Mutating a minibinder against an alkaline proteinase inhibitor/Omp19 domain protein

The target is an alkaline proteinase inhibitor/outer membrane lipoprotein Omp19 domain-containing protein from Hyphomicrobiales.

Target sequence: MSVARLLRTCFIQAPLIPFAMLAALSAEPAGADEPLAKVIADGKPWEMFVVKRRASNILVFRPDGGGTISDGLASIHPTWRAVPGGICVRPKPGDAERCLDLARTKDGIAASQNGRTVWVLKR

Starting binder: QRRRRYRRIEARNSGYVDILAQALRRLFPDHPVQAEIFYDPGSGTLFLRLRSANGNEVTLTWEPDDDDFLMIPPEFRERIRRFAREARR

Backbone model:
Amino acid sequence: MSVARLLRTCFIQAPLIPFAMLAALSAEPAGADEPLAKVIADGKPWEMFVVKRRASNILVFRPDGGGTISDGLASIHPTWRAVPGGICVRPKPGDAERCLDLARTKDGIAASQNGRTVWVLKR
Amino acid sequence: QRRRRYRRIEARNSGYVDILAQALRRLFPDHPVQAEIFYDPGSGTLFLRLRSANGNEVTLTWEPDDDDFLMIPPEFRERIRRFAREARR
């Protein structure tokens, strides 16, 4: 009698996140197909031109939130997450995130902070 | 002579030590190298010293930059590669 009621209190329901609402917003014309952070994070390499250095690294961000940035001598394994209008990147556990605004340009995807372009990602 | 461990550098981005340590381990996987990495917060300058067992050495200094997540500046990459080639002797 009491045992059956104990089993009912152990219900683990993962509530369905209403992804259909986000998909409906994504069905808006033209500019809402996919966040640029997700476009960048397709698991394939980008040339990461660092504006201040006038030099490039190779950036790979993966859909799982991991990545690699390499300059041919050193590699780091950052994590990333999408945010509205941009991307936040953490170079390693315990480091502060750096969040950048993303925009398409004729030269690629520009990443900026405080109105200054930091990187341009090119393919 | 003296074996120096990498030091944790107190900088805005603690990844400097890990980035440089990975690069050094890739360049010198089987070769004893003395390495010293130091960040001077007063000048904002990172120092990298490398000494090989055969007496070759390189010292590089630069101002770290978050824009490239502390990657080694391109102008220093060939100097480190040359040191690595000479240290293998």

All structures and binding changes here are computed predictions, unconfirmed by measurement.

1. The first candidate carries binder mutations S14→Y and F69→E. S14 grazes target K92, while F69 nestles among target I69, I76, V89, P91 and W119. The predicted result is a loss against the starting design, which remains the baseline. No reliable pose emerges. I suspect the cost of putting a carboxylate into a hydrophobic pocket, though Y14 may contribute.

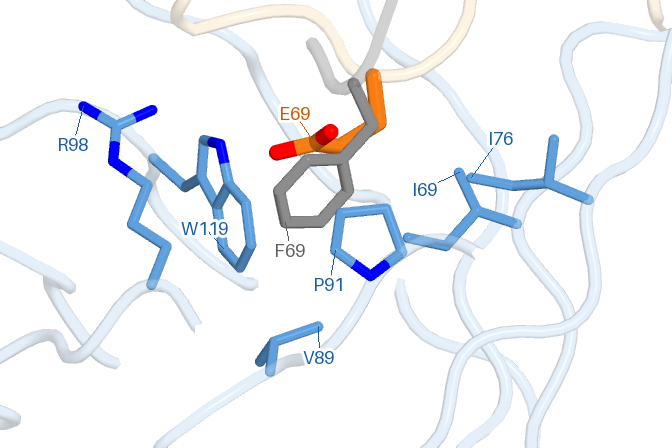
F69→E beside target I69, I76, V89, P91 and W119, with the old side chain gray, the new one orange and target residues blue. Each close-up shows one of several predicted models, with close polar atoms joined by dashes; the text counts only contacts that most of the models share.

2. R26→W replaces a hydrogen-bond donor to the target's L73 backbone, and M71→R a side chain lying against target S70, D71, A74 and I76. My read of the prediction is probably a loss in affinity. The model cannot place this binder with confidence, so either the bulky ring or the new charge could be responsible.

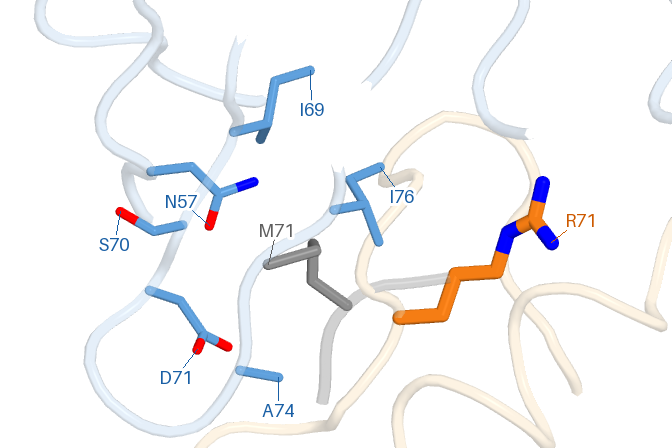
M71→R near target S70, D71, A74 and I76.

3. Next come S14→D, M71→P and R77→H. S14 and M71 sit as before, and R77, in the second helix, salt-bridges target D71 and touches L73. Predicted affinity comes out ahead, making this the baseline. D14 and P71 make no lasting contact, H77 hydrogen-bonds to D71, and binder L70 now meets target N57, I69 and S70. Proline may shape the loop to present L70, although its effect is not isolated.

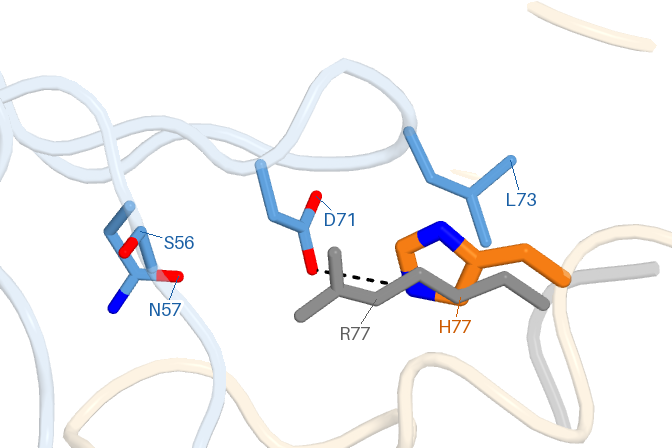
R77→H with target S56, N57, D71 and L73.

4. This candidate combines G15→E, L27→D and D68→E. G15 brushes target K92, L27 leans on target L73, and D68 touches target V50, pairs with R53 and hydrogen-bonds to N57. According to the prediction, the binder becomes much worse at holding the target. E15 gains a salt bridge to K92, but D27 leaves L73 and E68 keeps only N57. The new ion pair probably cannot repay the lost packing and R53 bridge.

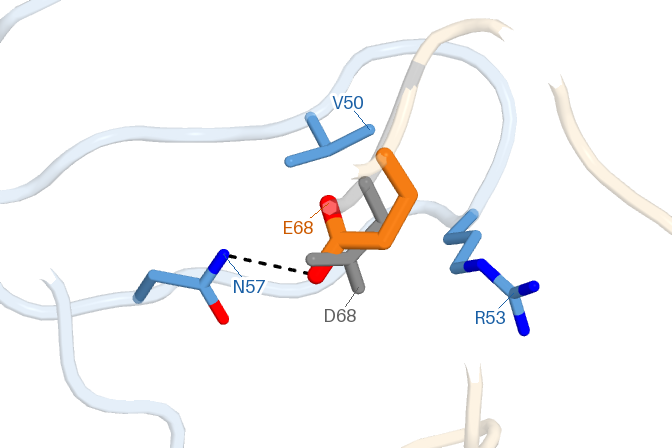
D68→E with target V50, R53 and N57.

5. R26→M changes a residue now just skimming target L73, and D65→W removes a salt bridge partner of target K52. The modelled hold is weaker. M26 grazes target S75, W65 lies against K52 and R53, and binder H77 loses its hydrogen bond to target D71. An aromatic ring may suit this basic patch less well than an acid, but the changes elsewhere could matter too.

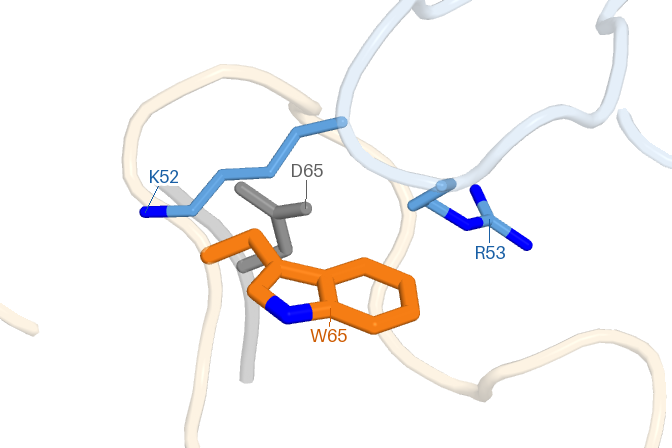
D65→W beside target K52 and R53.

6. D67→L and L70→S both alter the interface loop. D67 bridges target R98 and R116, and L70 spreads across target N57, I69, S70, D71 and A74 through I76. Together they are predicted to hurt binding. The pose shifts: L67 keeps the backbone bond to target W119 but cannot pair with arginines, and S70 only hydrogen-bonds to N57. Lost charge pairing and lost packing are both plausible causes.

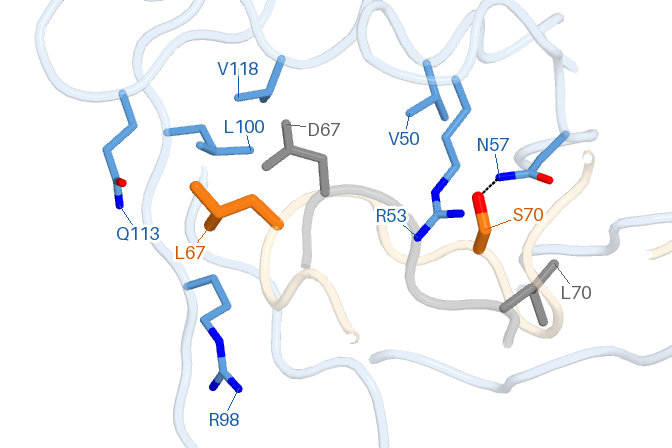
D67→L and L70→S with target R53, N57, R98, Q113 and V118.

7. P73→Y replaces a proline resting on target R53, and R81→V an arginine bonded to the target's G72 backbone. The computed result is a loss relative to the baseline. Y73 still meets R53, but V81 is out of contact and the binder shifts. Valine cannot supply that hydrogen bond, and losing proline may loosen the approach to the second helix.

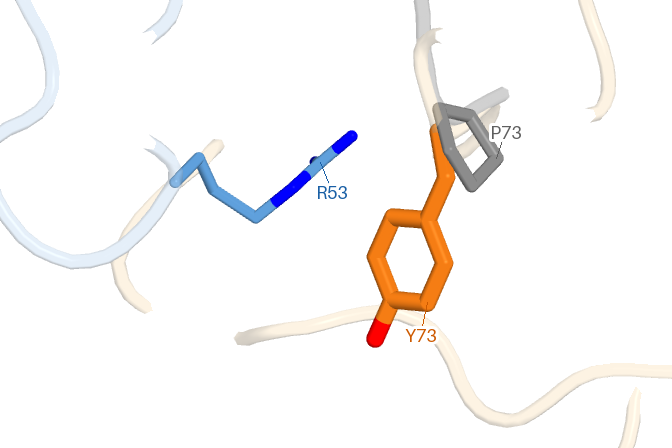
P73→Y beside target R53.

8. G44→N lies in a strand away from the target, while D66→P changes a residue whose backbone hydrogen-bonds to target R98. I read the prediction as a probable gain in affinity, and both mutations join the baseline. N44 makes no contact and P66 keeps the bond, though binder D65 loses its salt bridge to target K52. The contacts don't explain the gain; proline may preorganize the loop.

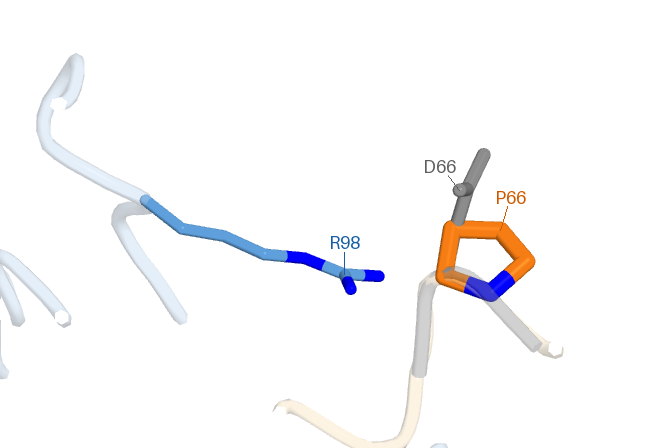
D66→P beside target R98.

9. D18→E alters a first-helix residue clear of the target, and I72→T one that touches target L73. Computed affinity comes out ahead, so both are kept. E18 stays clear, T72 still touches L73, and a few contacts fade, including binder L27's with L73. Nothing here accounts for the improvement, though position 72 seems to tolerate a smaller, polar side chain.

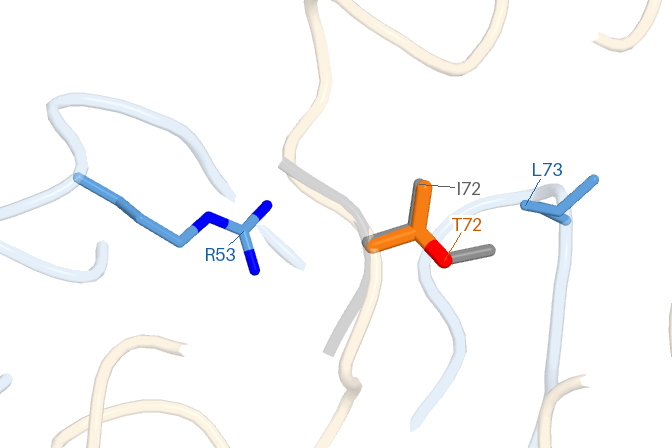
I72→T with target R53 and L73.

10. L27→K changes a residue now at the fringe of target L73, and P64→F a loop proline with no regular target contact. The prediction makes this binder far worse at holding the target, and no dependable complex appears. Lysine may be unwelcome beside a leucine, or the loop may need its proline.

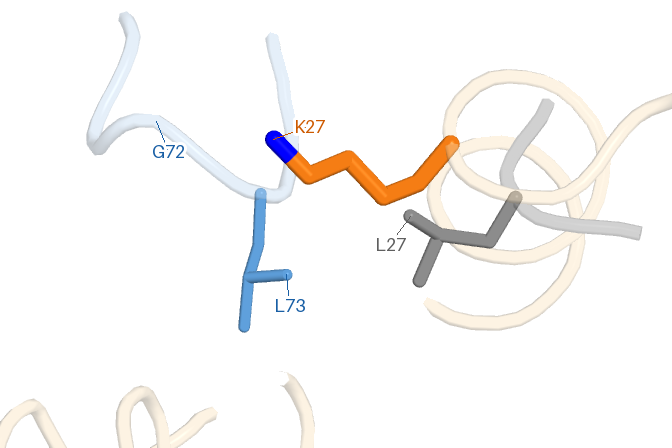
L27→K near target G72 and L73.

11. Y16→Q, F47→R and P64→F all replace residues that stand off the target. The predicted hold is much weaker. The new side chains make no contact either, yet binder D67 loses its bridge to target R116 and binder D68 leaves target V50. That suggests indirect damage, perhaps to the fold or the loop's shape.

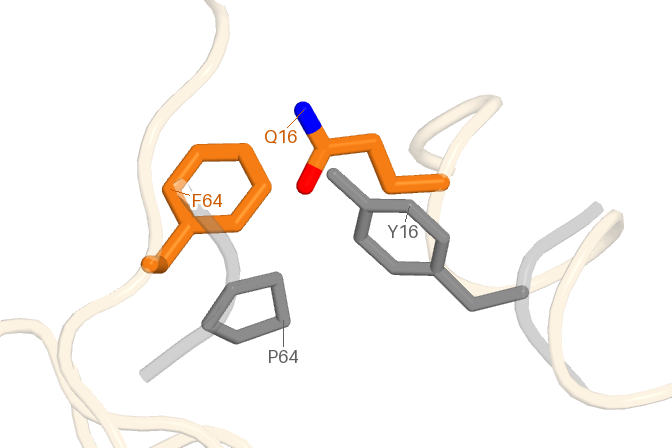
P64→F and Y16→Q, with no target residue close enough to be drawn.

12. This candidate has I19→L, D68→L and F69→D. I19 rests on target I76, D68 meets target V50 and N57, and F69 fills the hydrophobic pocket by target W119. The set is predicted to hurt binding badly, and leaves no credible pose. As in candidate 1, an acid in place of the phenyl ring is my main suspect, and leucine also forfeits D68's hydrogen bond.

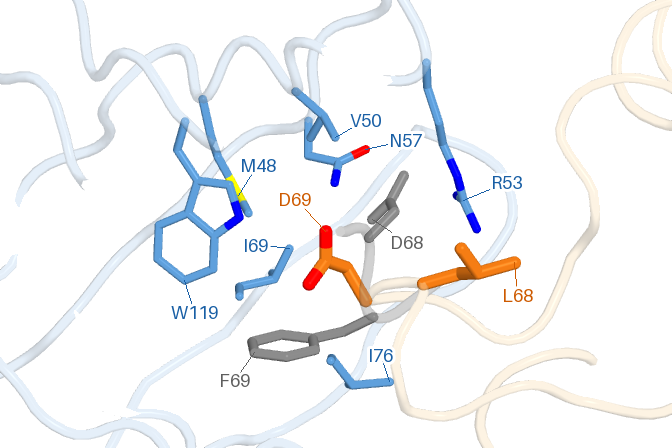
F69→D and D68→L with target V50, R53, N57, I69, I76 and W119.

13. D67→S and D68→P replace adjacent acids, the former paired with target R98 and R116, the latter bonded to target N57. Modelling gives a large loss against the baseline. The binder finds no convincing position. Stripping negative charge opposite a basic surface is a likely reason, and proline may also distort the backbone beside F69.

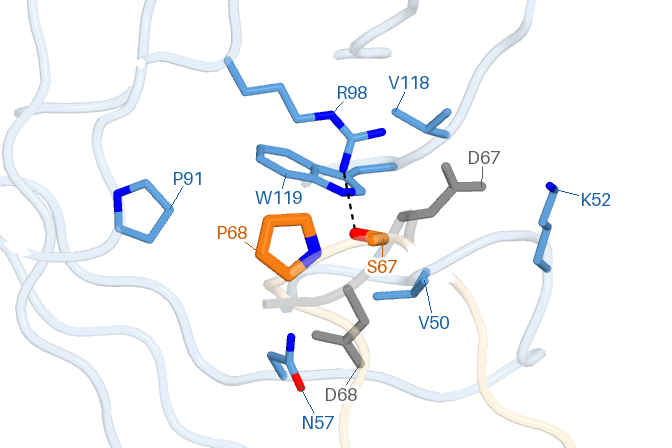
D67→S and D68→P with target V50, N57, R98, V118 and W119.

14. Here P64→F accompanies L70→S and H77→R. P64 is off the target, L70 covers target I69 through D71, A74 and I76, and H77 hydrogen-bonds to target D71. My reading is a large predicted drop in affinity. In a shifted pose, F64 grazes target R53, S70 bonds to R53 and N57, and R77 bonds to D71's backbone. Serine's polar contacts probably cannot replace leucine's packing, and P64→F is again a suspect.

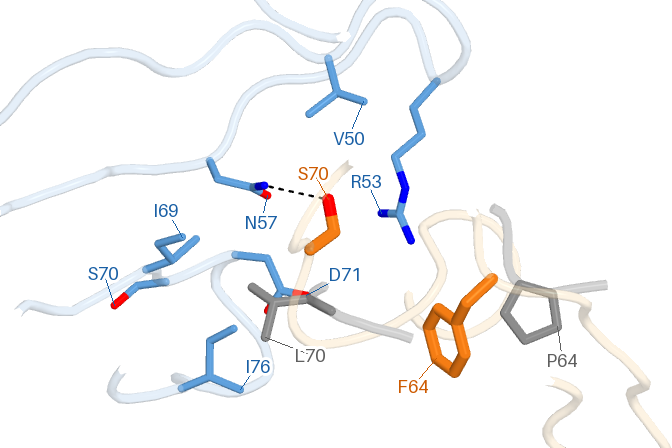
L70→S and P64→F with target R53, N57, I69, S70, D71 and I76.

15. Y16→Q and R79→S change one residue in each helix, neither engaged with the target. Predicted affinity falls behind the baseline. Both replacements stay out of contact, and binder D65 and P74 even gain contacts with target R53. The interface offers no explanation, so the cost may lie in helix stability or internal packing.

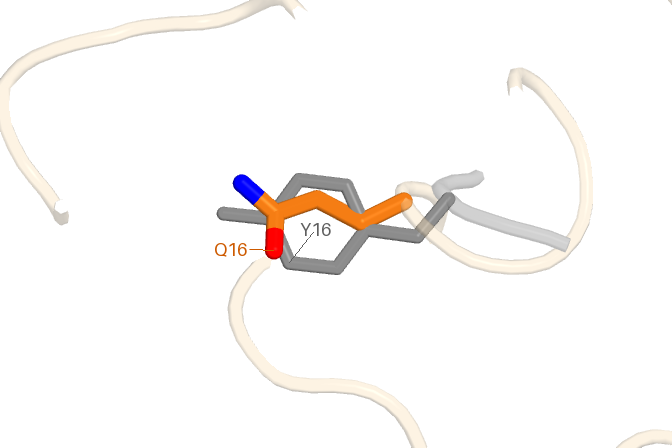
Y16→Q, with no target residue close enough to be drawn.

16. Q34→E sits in a strand off the interface, and H77→R changes the residue touching target D71 and L73. The model has this binder holding the target better, and it becomes the baseline. E34 makes no contact. R77 regains the D71 salt bridge despite nearby target R53, and binder L27 returns to L73. The ion pair may help, but histidine was part of an earlier gain and E34's share is unknown.

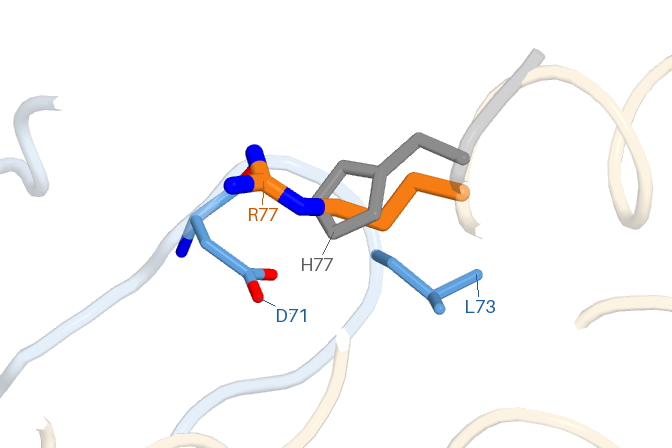
H77→R with target D71 and L73.

17. L20→S changes a first-helix residue with no persistent target contact, and P64→F one that now brushes target R53. The computed hold is far weaker. The pose moves, with S20 backbone-bonded to target L73 and F64 against target K92, while binder I19 and A23 leave target I76 and A74. Every candidate with P64→F fares much worse, hinting that proline shapes the loop, though it is never changed alone.

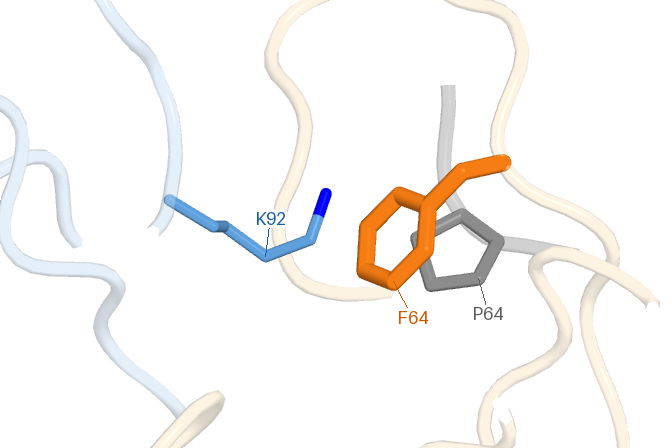
P64→F near target K92, with the old binder laid onto the new pose.

Candidate 16 is the best overall, with a confidently modelled interface and predicted binding far better than the start's. It carries S14→D, D18→E, Q34→E, G44→N, D66→P, M71→P and I72→T, with position 77 back to arginine.

Final binder: QRRRRYRRIEARNDGYVEILAQALRRLFPDHPVEAEIFYDPGSNTLFLRLRSANGNEVTLTWEPDPDDFLPTPPEFRERIRRFAREARR

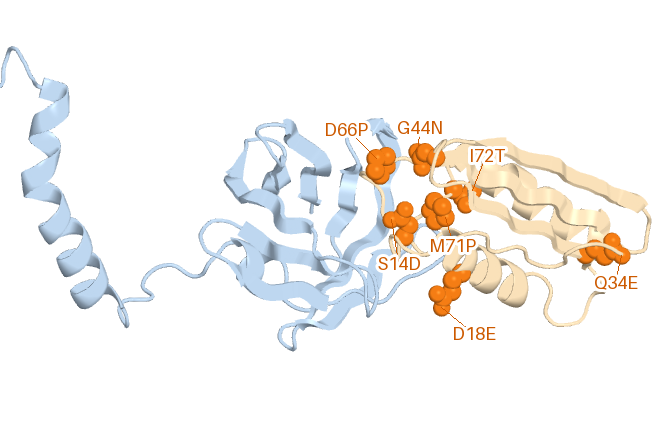
The final complex, target pale blue and binder pale orange, with side chains that differ from the start as orange spheres.

The predictions favor a binder built around loop residues 67 to 70. They favor aspartate at 67 for target R98 and R116, aspartate at 68 for target R53 and N57, phenylalanine at 69 in the pocket lined by target I69, I76, V89, P91 and W119, and leucine at 70 alongside. Prolines at 64, 66, 71 and 73 accompany the best design, plausibly by holding that loop in shape. Around it, nonpolar binder I19, A23, L27 and I80 cover target L73, A74 and I76, while arginine or histidine at 77 bonds to target D71.

The changes to avoid, on these predictions, are acids at 69, charges at 27, serine at 70, phenylalanine at 64 and replacement of either central aspartate. Even residues off the interface, such as binder Y16, deserve caution. Since every candidate changes several residues at once, these preferences are inferred from combinations.